# Shaping a minibinder against a MakABE toxin regulator

The starting design was a helical minibinder of 63 residues, set against the strands and loops of the alpha-pore-forming tripartite toxin MakABE regulator from the Pseudomonas chlororaphis group. All structures and binding outcomes here were computed, and none was measured experimentally.

Target sequence: MANVDTGNAAGFKDINVLVVVDVENALATKNLQDNAYLVDNNKSSGSVSEGRSGLITACLNGQFVNWRVAPVVPQNHVKIISFYGPMIAEEICVPMEIKSPGDHHFRGQIQSRSKTGRWEYEVALEMNGAVLKCKAFIQVSQKL

Starting binder sequence: MKKIAKRFFEVVLKHFGPDPETMKEVIEAAKDYFPSPEEKKAFKEWVKILEERFGKKFDIDFD

The binder's first helix laid Ile4, Arg7, Phe8, Val11, His15 and Phe16 across a largely hydrophobic target surface that included Leu18, Val20, Tyr37, Val39 and Val72. Its second helix followed the target from Val39 to Ser44. In the loop beyond, binder Tyr33 and Phe34 met target Tyr37.

Each candidate was compared with the parent sequence, meaning the best design so far, and only improvements were carried forward.

## The first helix and the end of the second

Mutating histidine 15 to alanine was predicted to be harmful. The histidine had rested against target Leu18 and Arg68, and without it the binder could not be placed reliably. A methyl group was probably too short to cover that surface.

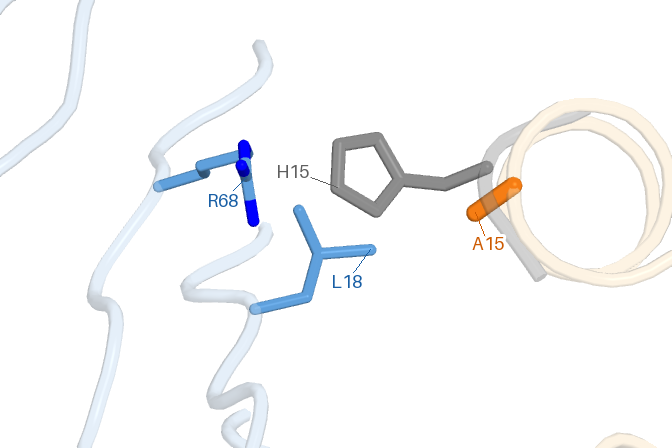
Histidine 15 (gray) to alanine (orange), overlaid on the parent's pose, with target Leu18 and Arg68 in blue. Throughout, dashed lines are the polar contacts of just the one model drawn; the discussion ignores those that don't recur across predictions.

Changing glutamate 28 to methionine, alanine 29 to leucine and phenylalanine 34 to leucine was predicted to be damaging. Binder Ala29 had contacted target Lys43 and Phe34 target Tyr37, while Glu28 had no consistent partner. The candidate's position was uncertain, and no single mutation could be blamed.

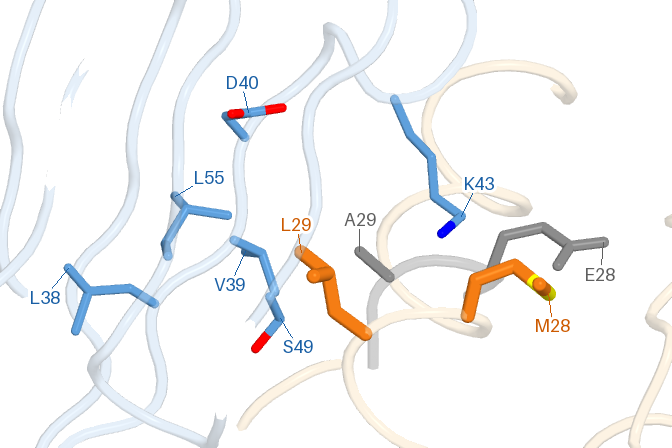
Alanine 29 to leucine and glutamate 28 to methionine, overlaid on the parent's pose near target Val39, Asp40 and Lys43.

Alanine 29 to serine was predicted to be helpful, and it entered the parent sequence. Alanine had leaned on target Lys43, whereas serine only grazed Val39, Lys43 and Ser49. A small hydroxyl may have suited this partly polar site, but the contacts did not explain the gain.

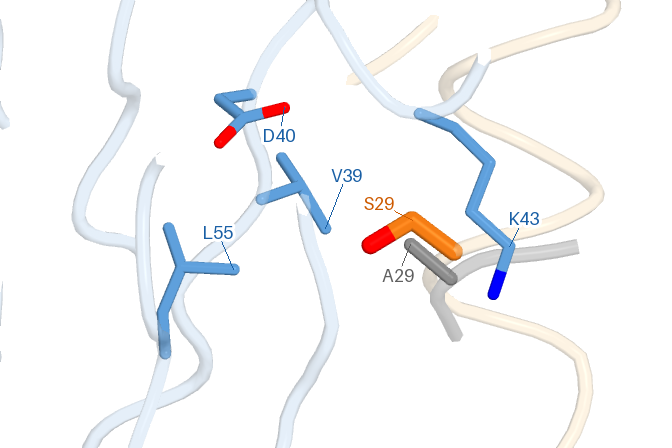
Alanine 29 to serine, with target Val39, Asp40, Lys43 and Leu55.

Replacing histidine 15 with glutamate was predicted to be harmful. Glutamate kept the contact with target Leu18 and added a salt bridge to Arg68. The cost of stripping water from a carboxylate beside a hydrophobic residue may have outweighed that pairing.

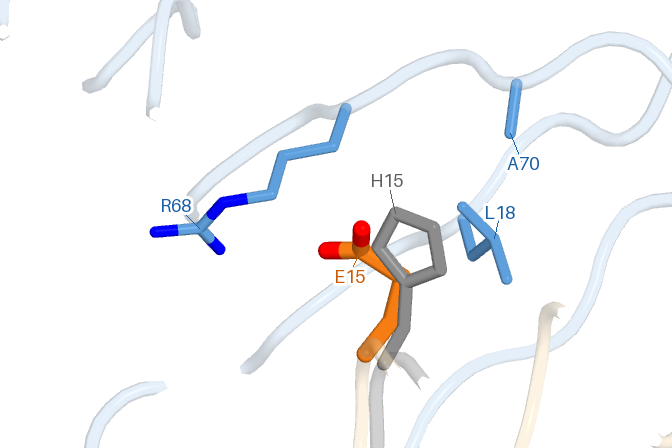
Histidine 15 to glutamate, with target Leu18, Arg68 and Ala70.

## The second helix and its adjoining loop

A candidate combining threonine 22 to aspartate, aspartate 32 to glutamate and lysine 57 to aspartate was predicted to be tolerated, with no real gain, and was not retained. Asp22 added a hydrogen bond to threonine's contact with target Asn41. Position 32, previously unengaged, brushed target Ser49, Glu50 and Gly51, while position 57 remained free. Elsewhere, binder Val26 and Ser29 gained contacts as Phe16 and Tyr33 lost some, so opposing effects may have cancelled.

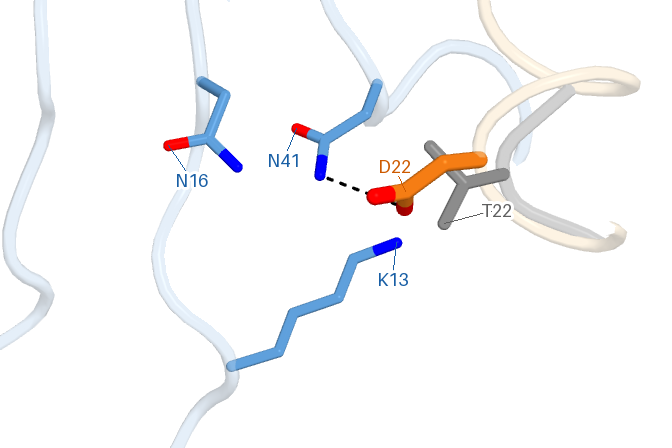
Threonine 22 to aspartate, with target Lys13, Asn16 and Asn41.

Tyrosine 33 to histidine was predicted to be damaging. Tyrosine had nestled among target Tyr37, Leu38, Ser49, Gly51 and Arg52, hydrogen bonding to Ser49 and the backbones of Leu38 and Arg52. Histidine still met target Tyr37 and Arg52 but bonded to the Gly51 backbone instead, apparently too short to reproduce the network.

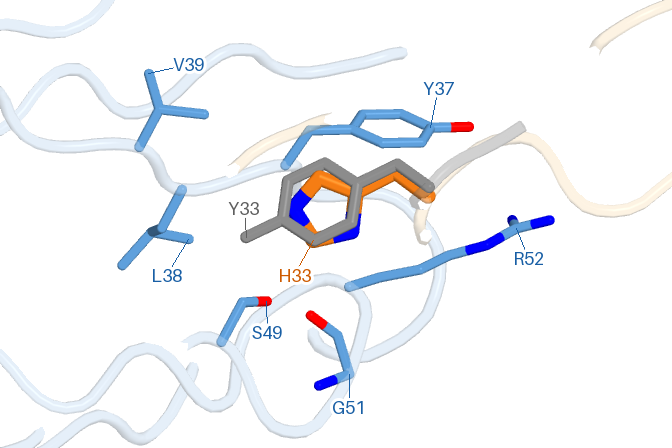
Tyrosine 33 to histidine, with target Tyr37, Leu38, Ser49, Gly51 and Arg52.

The mutation of valine 26 to lysine was predicted to be severely harmful. Valine had sat against target Val39, and lysine left no dependable binding arrangement. A long, charged side chain probably fitted poorly against this hydrophobic partner.

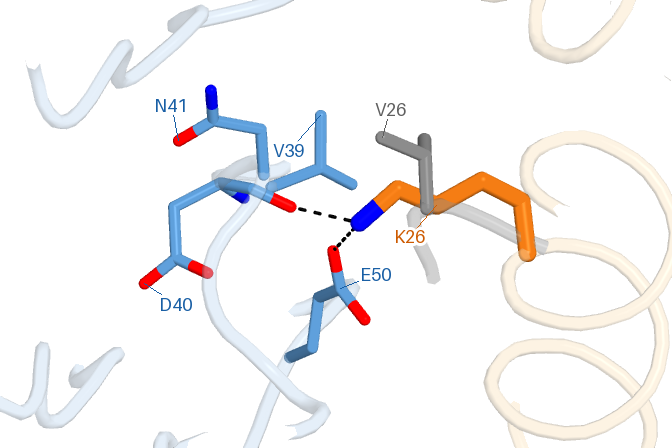
Valine 26 to lysine, with target Val39, Asp40, Asn41 and Glu50.

Together, methionine 1 to serine, glutamate 28 to leucine and alanine 30 to valine were predicted to be advantageous, and all were kept. Leu28 and Val30 turned glancing contacts with target Lys43 and Val39, respectively, into close packing, although binder Tyr33 lost its bond to the target Arg52 backbone. Position 1 stayed unengaged. Added nonpolar contact was a plausible cause, but the contributions could not be separated.

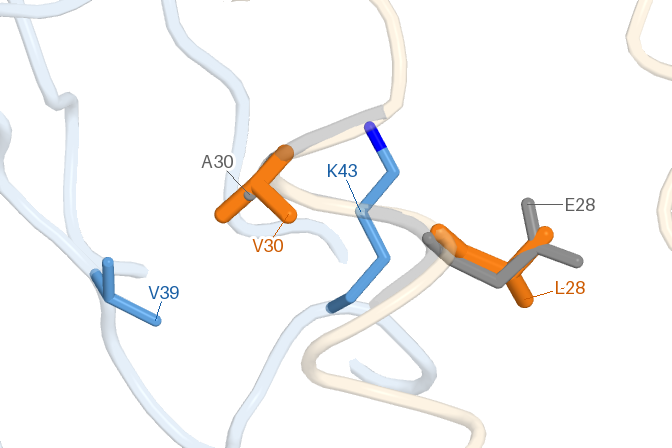
Glutamate 28 to leucine and alanine 30 to valine, with target Val39 and Lys43.

## The target's strands and the loop at Asn41

Combining valine 11 to tyrosine, histidine 15 to tyrosine and tyrosine 33 to histidine was predicted to be highly damaging. Val11 had covered target Val20, His15 had met target Leu18 and Arg68, and Tyr33 had bonded to target Leu38 and Ser49. No trustworthy complex emerged. His33 had already been unfavorable alone, and the larger residues in the first helix may have added crowding.

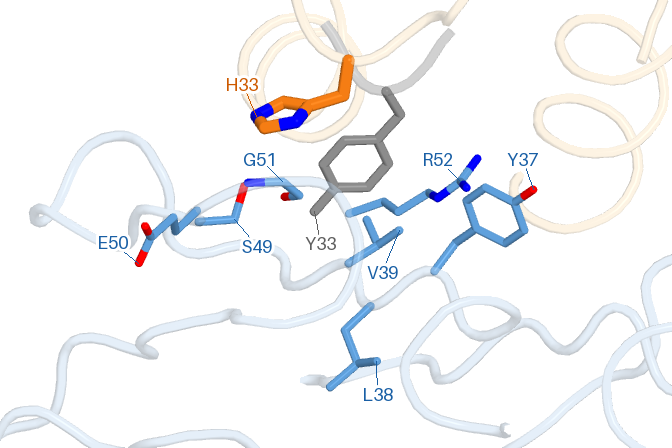
Tyrosine 33 to histidine, overlaid on the parent's pose near target Tyr37, Leu38, Ser49 and Arg52.

Valine 26 to asparagine was predicted to be very harmful. Valine's contact with target Val39 gave way to an uncertain placement of the whole binder. Asparagine is close to valine in size, which suggested that polarity mattered here.

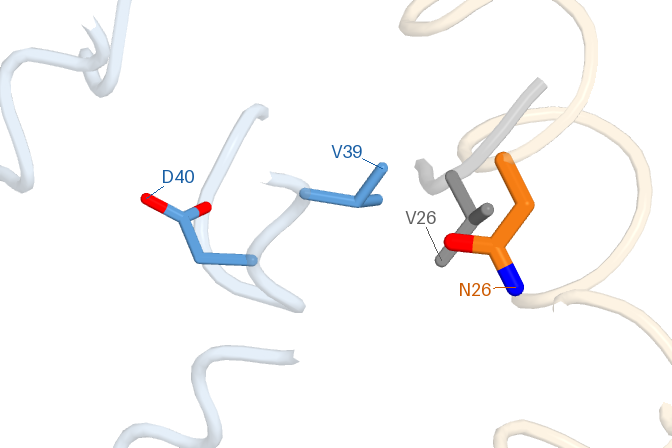
Valine 26 to asparagine, with target Val39 and Asp40.

On its own, threonine 22 to aspartate was predicted to be helpful, giving a new parent sequence. Threonine had only skimmed target Asn41 in this background, whereas aspartate lay against it and formed a hydrogen bond. Binder Glu25 also gained bonds to the target backbone at Lys43 and Ser44, although Ser29 lost contact with that lysine. The polar loop seemed to reward hydrogen bond acceptors.

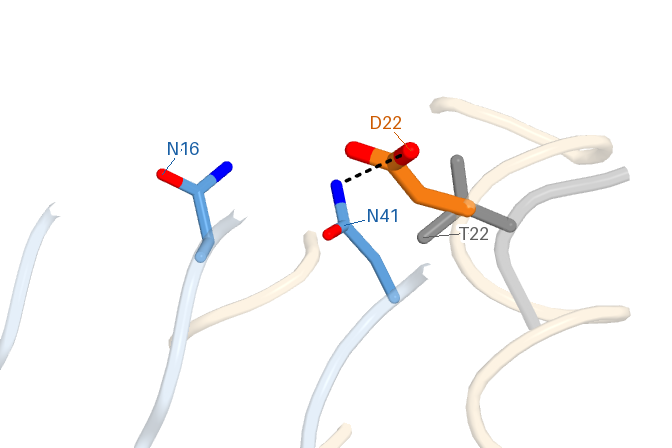
Threonine 22 to aspartate, with target Asn16 and Asn41.

Changing valine 26 to tyrosine was predicted to be strongly damaging. The ring met target Asp40 and Asn41 instead of Val39. Binder Ser29 gained contact with target Val39 and a bond to the Asp40 backbone, but binder Phe16 lost target Val39 and Asn41. The bulky ring may have displaced that phenylalanine.

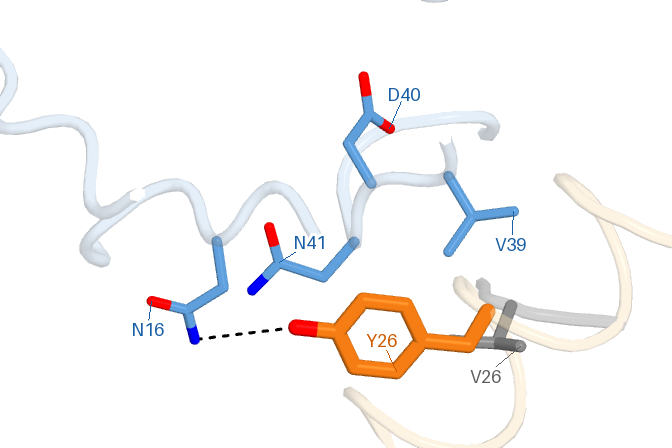
Valine 26 to tyrosine, with target Asn16, Val39, Asp40 and Asn41.

Phenylalanine 8 to methionine was predicted to be very damaging. Phenylalanine had spanned target Val20, Tyr37 and Val39, and methionine missed Val39. Binder Ile4 and Phe16 also lost target Val72 and Val39, respectively. New contacts, including a salt bridge from binder Asp32 to target Lys43, did not compensate. The broad, rigid ring probably helped seat the whole helix.

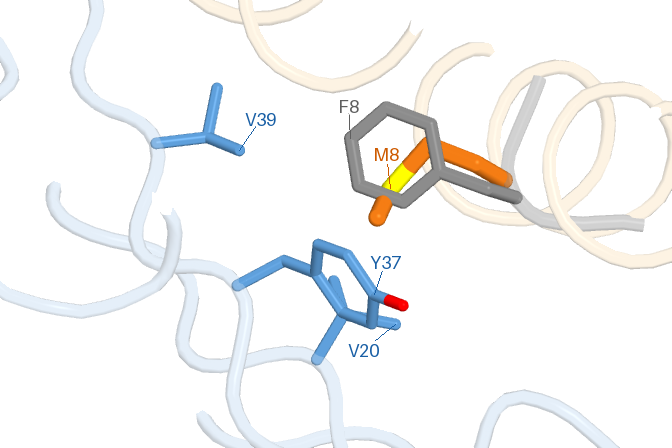
Phenylalanine 8 to methionine, with target Val20, Tyr37 and Val39.

## Around target Lys43 and beyond the interface

Pairing valine 26 to alanine with leucine 28 to tryptophan was predicted to be advantageous, and both passed into the parent sequence. Alanine traded valine's close contact with target Val39 for light ones with Val39 and Asp40. Tryptophan covered target Lys43 and Ser44, where leucine had lately only grazed Lys43. Binder Ser29 gained a hydrogen bond to the target Asp40 backbone.

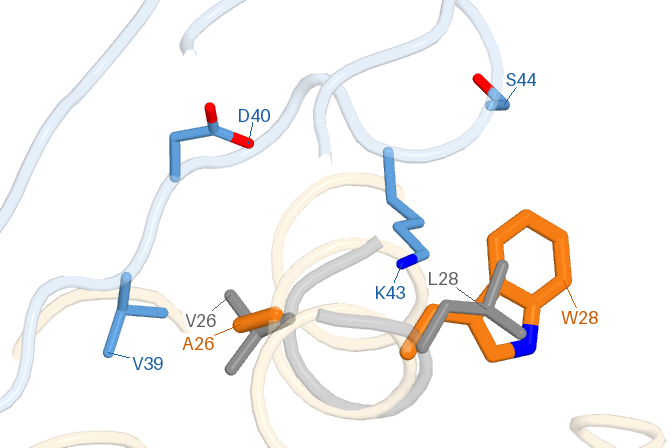
Valine 26 to alanine and leucine 28 to tryptophan, with target Val39, Asp40, Lys43 and Ser44.

Returning tryptophan 28 to leucine was predicted to be helpful and was carried forward. Leucine kept target Lys43 but gave up Ser44, while binder Tyr33 regained its bond to the target Arg52 backbone and lost its packing against Leu38. The reversion isolated Ala26 as the useful half of the preceding pair. Since lysine, asparagine and tyrosine had all fared badly there, a small nonpolar residue perhaps let the helix settle closer.

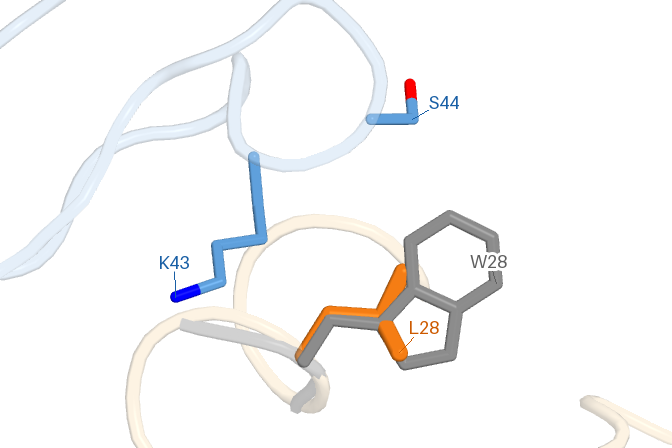
Tryptophan 28 to leucine, with target Lys43 and Ser44.

Aspartate 32 to glutamate was predicted to be severely damaging. Aspartate had lacked a regular partner, and glutamate merely brushed target Lys43. Elsewhere, binder Ile4, Phe8 and Phe34 lost target Val72, Val39 and Tyr37, respectively, while the first helix formed other contacts. This suggested a shifted binder, though the local contacts did not explain so large an effect.

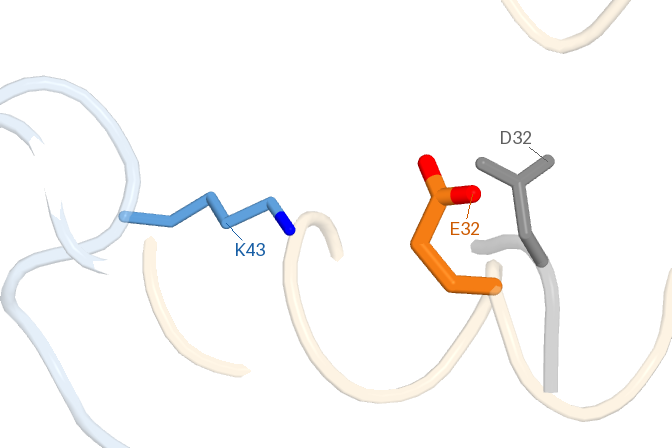
Aspartate 32 to glutamate, with target Lys43.

Arginine 53 to lysine was predicted to be harmless but brought no benefit, so the parent sequence stood. Neither side chain, in the third helix, engaged the target consistently.

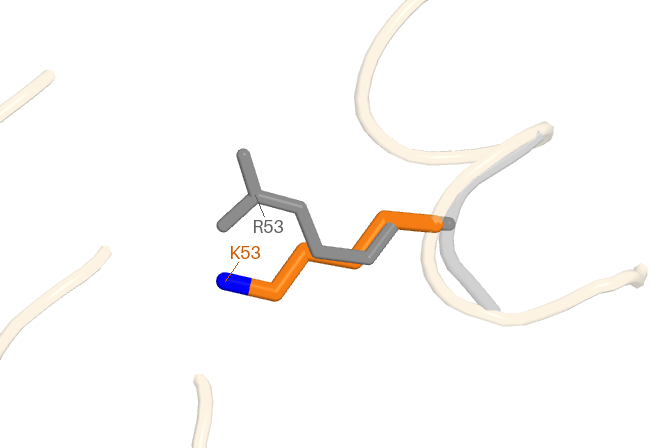
Arginine 53 to lysine, with no target residue near enough to draw.

## What the target favored

The best design carried Ser1, Asp22, Ala26, Leu28, Ser29 and Val30. It was predicted to bind far better than the starting design, with a confidently modelled interface.

Final binder sequence: SKKIAKRFFEVVLKHFGPDPEDMKEAILSVKDYFPSPEEKKAFKEWVKILEERFGKKFDIDFD

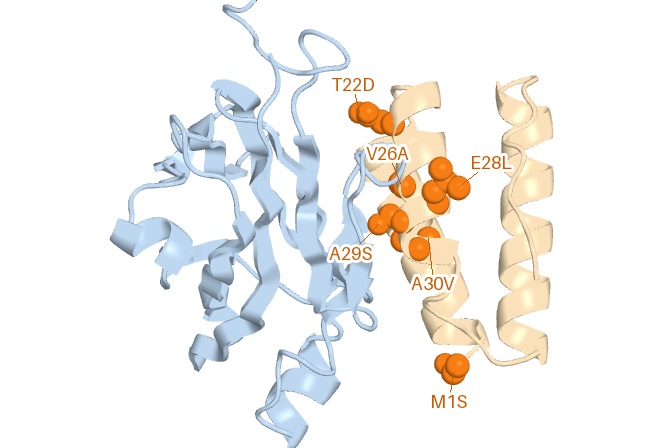
The final complex, with the target pale blue, the binder pale orange and the mutated side chains as orange spheres.

The predictions favored a binder that covered the target's hydrophobic strands with rings, namely Phe8 over target Val20, Tyr37 and Val39, and His15 beside target Leu18. Binder Val11, Phe16 and Phe34 shared this surface but were never mutated alone. Tyr33 supplied both an aromatic face and the reach to hydrogen bond with target Leu38, Ser49 and Arg52.

Along the second helix, the predictions favored small residues, alanine at 26 and serine at 29, and an aspartate at 22 that joined Glu25 in bonding to the target's polar loop. Nonpolar Leu28 and Val30 completed that face. The predictions disfavored bulk or polarity at 26, alanine or glutamate at 15, and even the seemingly conservative choices of methionine at 8, glutamate at 32 and histidine at 33.